The starting design was a helical minibinder of 64 residues, modelled against a RelE/ParE family toxin from a type II toxin-antitoxin system of Euryarchaeota.

Target sequence: MTYRVKIHKQVVKALQSLPKAHYRRFLEFRDILEYEPVPREKFDVIKLEGTGDLDLYRARLGDYRVIYSVNWKDKVIKILKLKPRGRAYK

Starting binder: SEDDRIERLLLNRFYRMTKIGDYNIALFIYNKFIRSDKFKSLPKSKQERVIKRMKERLEEIKNQ

Predicted structure:
Amino acid sequence: MTYRVKIHKQVVKALQSLPKAHYRRFLEFRDILEYEPVPREKFDVIKLEGTGDLDLYRARLGDYRVIYSVNWKDKVIKILKLKPRGRAYK
Amino acid sequence: SEDDRIERLLLNRFYRMTKIGDYNIALFIYNKFIRSDKFKSLPKSKQERVIKRMKERLEEIKNQ
Repeated sequence: MTYRVKIHKQVVKALQSLPKAHYRRFLEFRDILEYEPVPREKFDVIKLEGTGDLDLYRARLGDYRVIYSVNWKDKVIKILKLKPRGRAYK
Repeated sequence: SEDDRIERLLLNRFYRMTKIGDYNIALFIYNKFIRSDKFKSLPKSKQERVIKRMKERLEEIKNQ
């Protein structure tokens, strides 16, 4: 059983500025999401909030966090935001 | 009433799911909420009130 992973255009743009190693980590994450929508141990995923049908999660990819949604009924994941962890001054 | 409970549930969830403060995420969530069965189960007057409150939240986020 697999999920269709979509990436918000804002995230596509943010990916263009990632170091190569971070970009490869993102691709690994995206590929895993197709088969494991909440990879808690590998990416330190937490649930932010949800309705039971649409749930929001935050994953950690080293120095970056990813916000994504899982639509369980439609089997669609949308990667919505990629951001620094917040310990940098920007 | 059950409709009042559903209205509060939808609004509370919307505020919690939008607390990151990202407008594009909030708009994505808004569009999913107004298409949900739980929202559609409300009388029109309560639907309009929920939409008004959610749009106010969207404006707050947009203006921060």

The binder's first helix laid R13, R16 and M17 along target residues E49 to T51. In the following loop, I20 met target I67 and D22 paired with target K81. The second helix set N24 against target H8, I25 and F28 on the strands around target L80, and K32 and F33 against target L54 and T51, respectively.

All structures and outcomes were computed, with nothing measured in a laboratory. Each candidate carried swaps in the best binder so far, the incumbent, and replaced it only by ranking higher.

## Candidate 1

The first candidate combined F28->Q/I29->L in the second helix. F28 had rested on target L54, S69, K78 and L80, while I29 grazed target L56. The pair was predicted to compromise affinity. The binder could not be placed reliably; loss of the aromatic ring was a plausible cause, but the swaps were not separated.

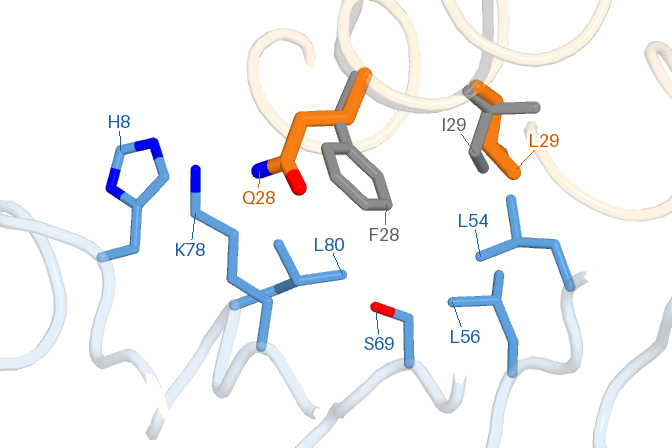
F28->Q/I29->L laid onto the earlier pose near target L54, L56, S69, K78 and L80, with old side chains gray, new ones orange and target residues blue. Dashes in these pictures mark polar contacts in a single prediction; the text follows the consensus of the predictions, so the two can differ.

## Candidate 2

I29->V shortened the side chain that grazed target L56. The prediction classed it as affinity-neutral, and it was set aside. Valine made no consistent target contact, suggesting that isoleucine's extra methyl group contributed little.

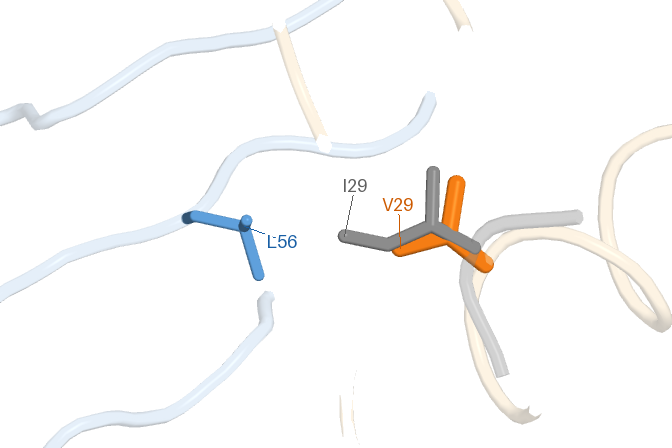
I29->V beside target L56.

## Candidate 3

F28->T changed only the ring lying on target L54, S69, K78 and L80. Against the incumbent, this variant lost on predicted affinity. No dependable binding arrangement emerged, probably because a small, polar threonine could not cover that largely nonpolar patch.

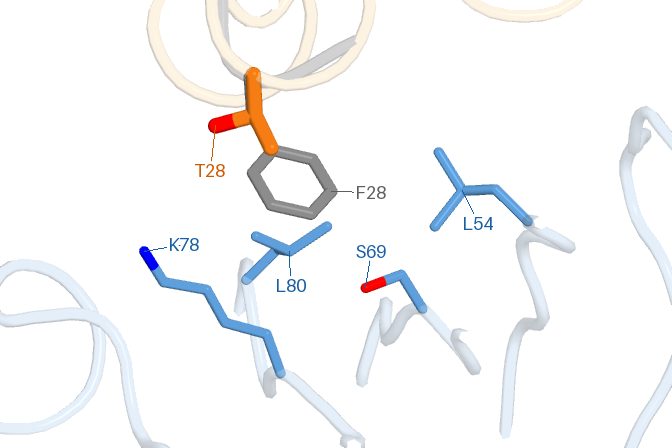
F28->T laid onto the earlier pose, with target L54, S69, K78 and L80.

## Candidate 4

I29->V/K32->E paired the trim near target L56 with a charge reversal where lysine had touched target L54. This binder was expected to bind far more avidly and became the incumbent. E32 kept the L54 contact and hydrogen-bonded to target N71, V29 brushed target L56, and binder R35 gained a salt bridge to target D74. Since valine alone had been neutral, glutamate probably supplied the gain.

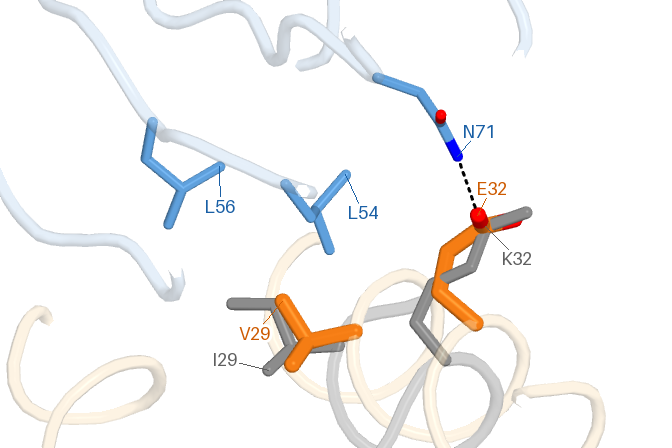
I29->V/K32->E with target L54, L56 and N71.

## Candidate 5

D37->N removed a third-helix charge that formed a salt bridge with target K73. Predicted binding held steady, and D37 stayed. Asparagine only skimmed the lysine, so the bridge seemed dispensable, as ion pairs competing with water often are.

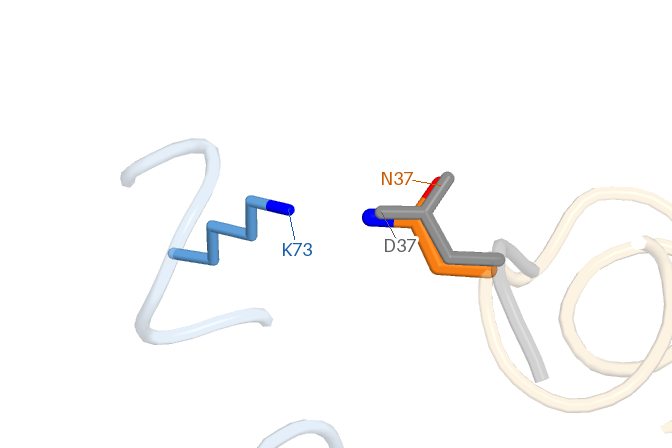
D37->N beside target K73.

## Candidate 6

N24->Q lengthened a second-helix amide that lay against target H8. The swap stabilized the modelled complex and was carried forward. Glutamine kept H8, reached target Q10 and K81, and hydrogen-bonded to the backbone of target L80, so its added reach was the likely benefit. Elsewhere, binder R16 gained a hydrogen bond to the backbone of target G50, while binder I20 left target I67.

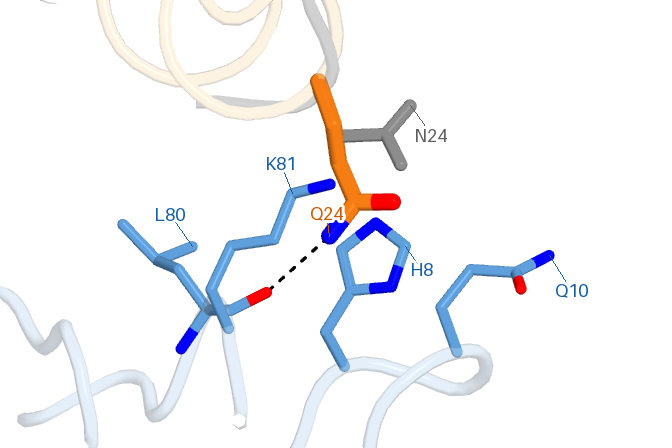
N24->Q among target H8, Q10, L80 and K81.

## Candidate 7

F33->Y added a hydroxyl to the second-helix ring resting on target T51. This compromised predicted affinity. Tyrosine hydrogen-bonded to T51 in place of the packing. Although new contacts appeared, including a salt bridge from binder R13 to target D53, binder R16 lost target E49 and binder Q24 lost target Q10. Accommodating the hydroxyl apparently cost more than it returned.

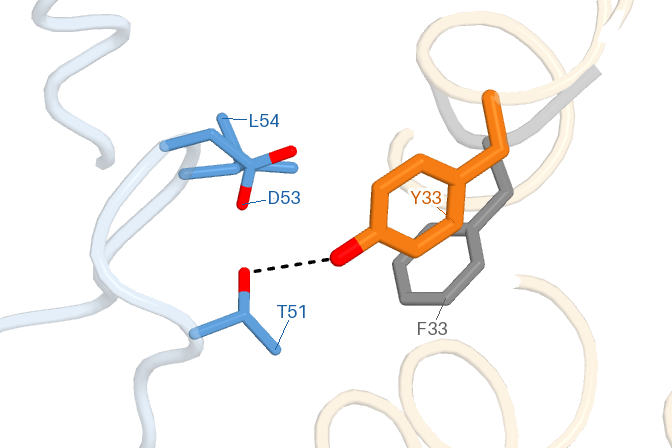
F33->Y with target T51, D53 and L54.

## Candidate 8

R13->Q replaced a first-helix arginine that leaned on target T51. It was computed to be affinity-enhancing and joined the incumbent. Glutamine touched the same threonine, so the contacts did not explain the improvement.

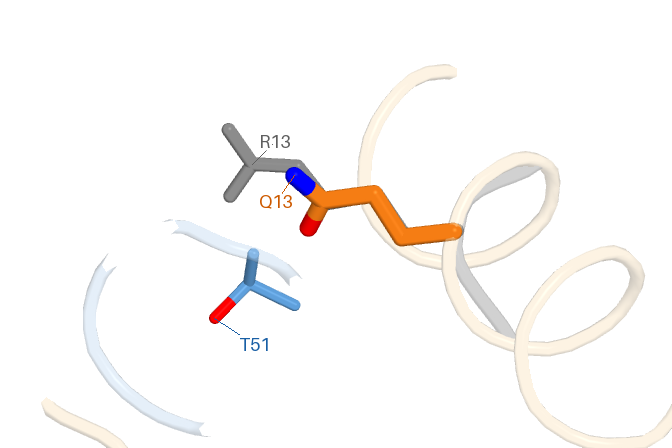
R13->Q beside target T51.

## Candidate 9

F28->L put a smaller hydrophobic residue where the ring now covered target S69, K78 and L80. The variant lost heavily to the incumbent on predicted affinity. Leucine held K78 and L80 but not S69, while binder E32 paired with target K78 and approached the like charge of target D74. Together with the threonine result, this suggested that the site needed phenylalanine's size and flat shape as well as its hydrophobicity.

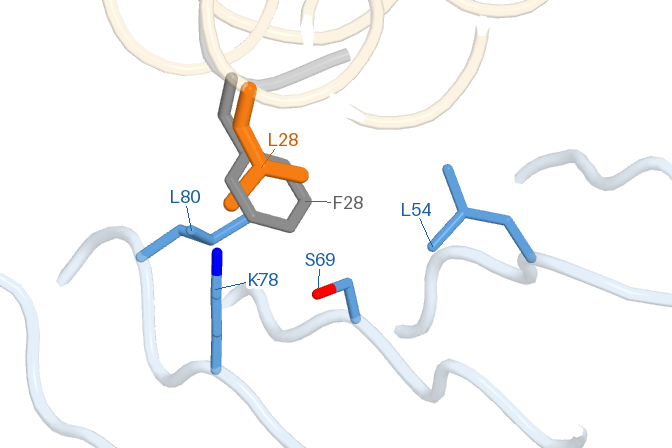
F28->L with target L54, S69, K78 and L80.

## Candidate 10

F33->S/D37->F removed both the ring on target T51 and the salt bridge to target K73. The resulting binder was expected to bind far less avidly. S33 made no lasting contact and F37 only brushed K73, although binder M17 and F28 picked up target T51 and L54, respectively. Lost packing at position 33 or a poorly buried ring at 37 could have been responsible.

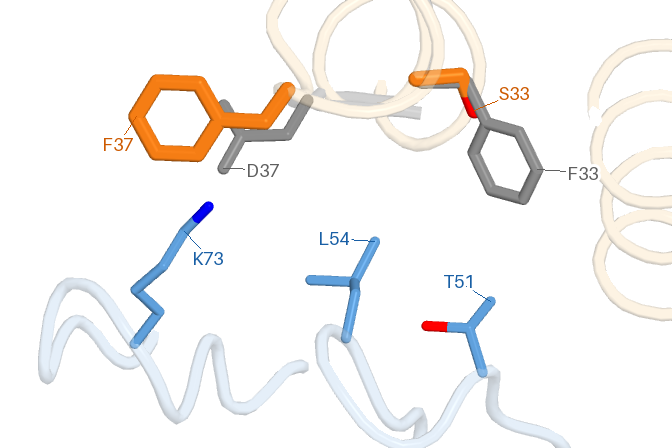
F33->S/D37->F with target T51, L54 and K73.

## Candidate 11

M17->R introduced a charge where the first helix nestled against target E49, G50, L54 and L56. The prediction was much looser binding, with no trustworthy placement of the binder. The target's leucines probably offered a poor environment for arginine's bulky, charged tip.

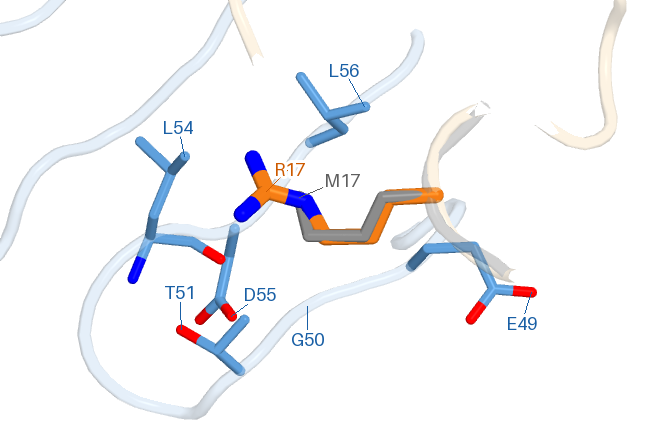
M17->R laid onto the earlier pose near target E49, G50, L54 and L56.

## Candidate 12

E32->K restored lysine where glutamate touched target L54 and hydrogen-bonded to target N71. The reversal destabilized the modelled complex. Lysine retained L54 but lost the hydrogen bond, and binder D37 parted from target K73. Because V29 stayed in place, this isolated a benefit from glutamate, plausibly its ability to accept a hydrogen bond in a lysine-rich part of the target.

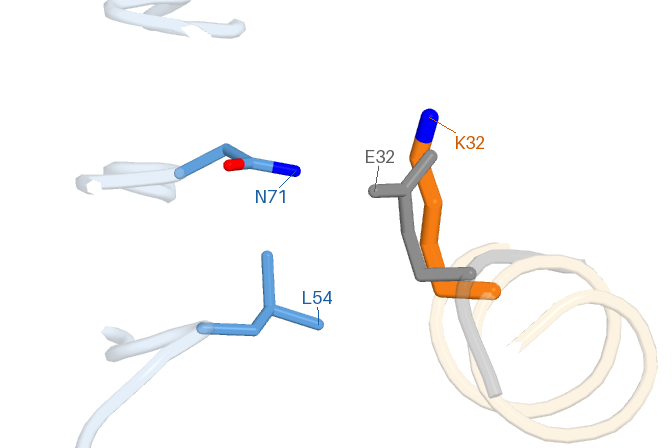
E32->K with target L54 and N71.

## Candidate 13

R16->A cut back the first-helix arginine that formed a salt bridge with target E49. The swap spared predicted affinity but was not adopted. Alanine hardly reached E49, yet binder K19 took over the bridge and binder Q24 regained target K81, which may have offset the loss.

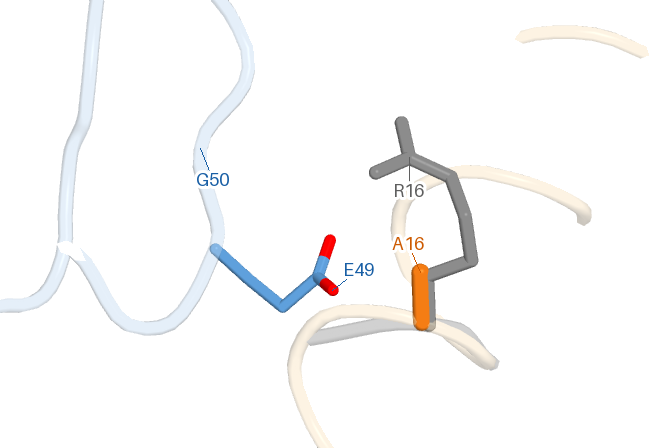
R16->A beside target E49 and G50.

## Candidate 14

R16->K/M17->L made conservative changes to the arginine paired with target E49 and the methionine lying on target E49, G50, L54 and L56. The variant fell behind the incumbent on predicted affinity. K16 traded the salt bridge for a hydrogen bond to the backbone of target G50. L17 kept methionine's partners and added target T51, which binder F33 lost. Since position 16 had tolerated alanine, the branched leucine was the likelier cause, though it was never tested alone.

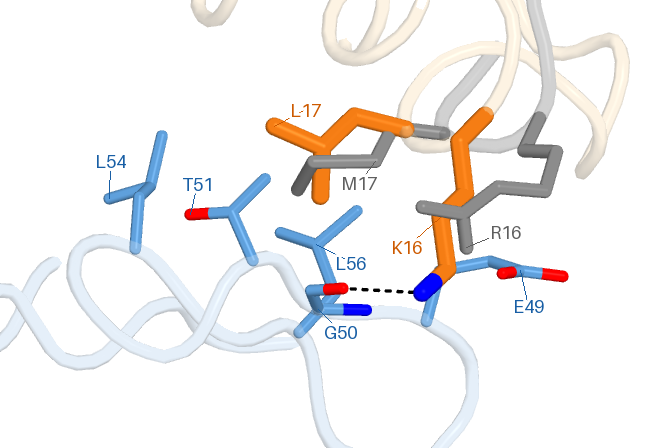
R16->K/M17->L with target E49, G50, T51, L54 and L56.

## Candidate 15

F28->W/F33->V enlarged the ring on target S69, K78 and L80 and removed the one on target T51. Far less avid binding was predicted, and the binder found no convincing position. Crowding by tryptophan, lost reach with valine, or both might have been to blame.

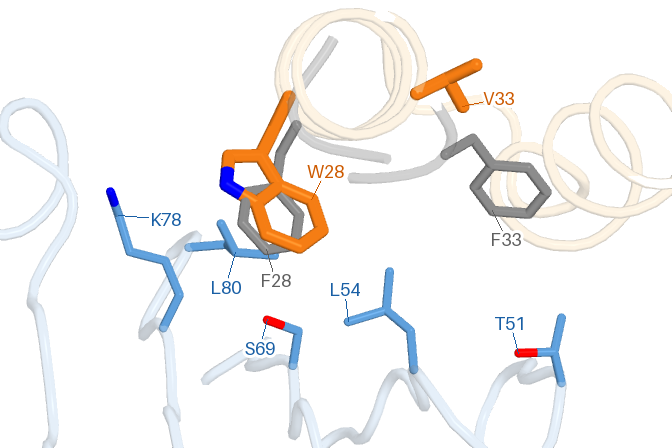
F28->W/F33->V with target T51, L54, S69, K78 and L80.

## Candidate 16

D22->Q neutralized and lengthened the loop residue that lay against target K81 in a salt bridge. Modelled binding became much looser, and no reliable contacts could be read. The aspartate may have anchored the binder through its charge, shaped the loop between the helices, or done both.

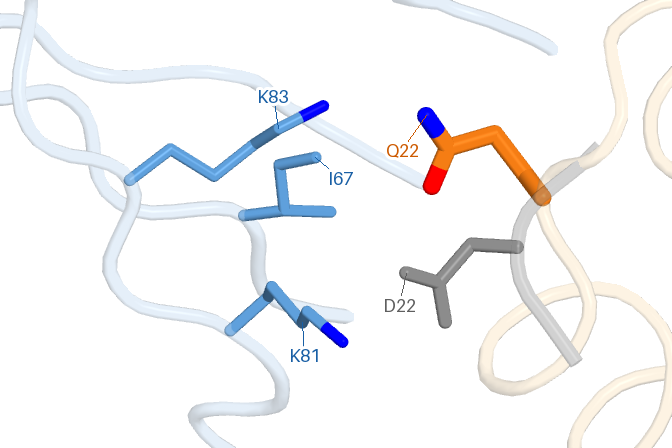
D22->Q laid onto the earlier pose near target I67, K81 and K83.

## The final design and the target's preferences

The best design was candidate 8, which carried R13->Q/N24->Q/I29->V/K32->E. It ranked far above the start, and its interface was predicted with confidence.

Final binder: SEDDRIERLLLNQFYRMTKIGDYQIALFVYNEFIRSDKFKSLPKSKQERVIKRMKERLEEIKNQ

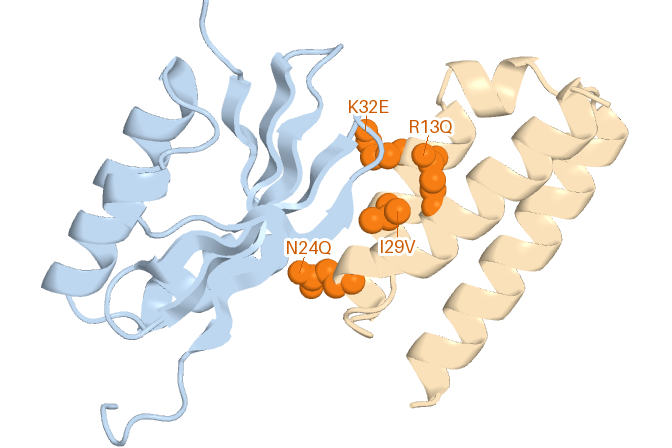
The final complex, with the target pale blue, the binder pale orange and the side chains changed by R13->Q/N24->Q/I29->V/K32->E as orange spheres.

The predictions favored a closely fitted nonpolar center on the binder: flexible methionine at 17 against target L54 and L56, phenylalanine at 28 across target S69, K78 and L80, and phenylalanine at 33 on target T51. Binder I25 also covered target I67 and L80 but was never varied.

Around that center, they favored aspartate at 22 facing target K81, glutamine at 24 reaching the backbone of target L80, glutamate at 32 bonding to target N71, and glutamine over arginine at 13. Salt bridges were unequal in value, since those made by binder R16 and D37 could each be given up. Position 29 accepted either isoleucine or valine.

The swaps to avoid, by these predictions, were a smaller side chain at binder position 28, arginine at 17, glutamine at 22, lysine at 32 and a hydroxyl on the ring at 33.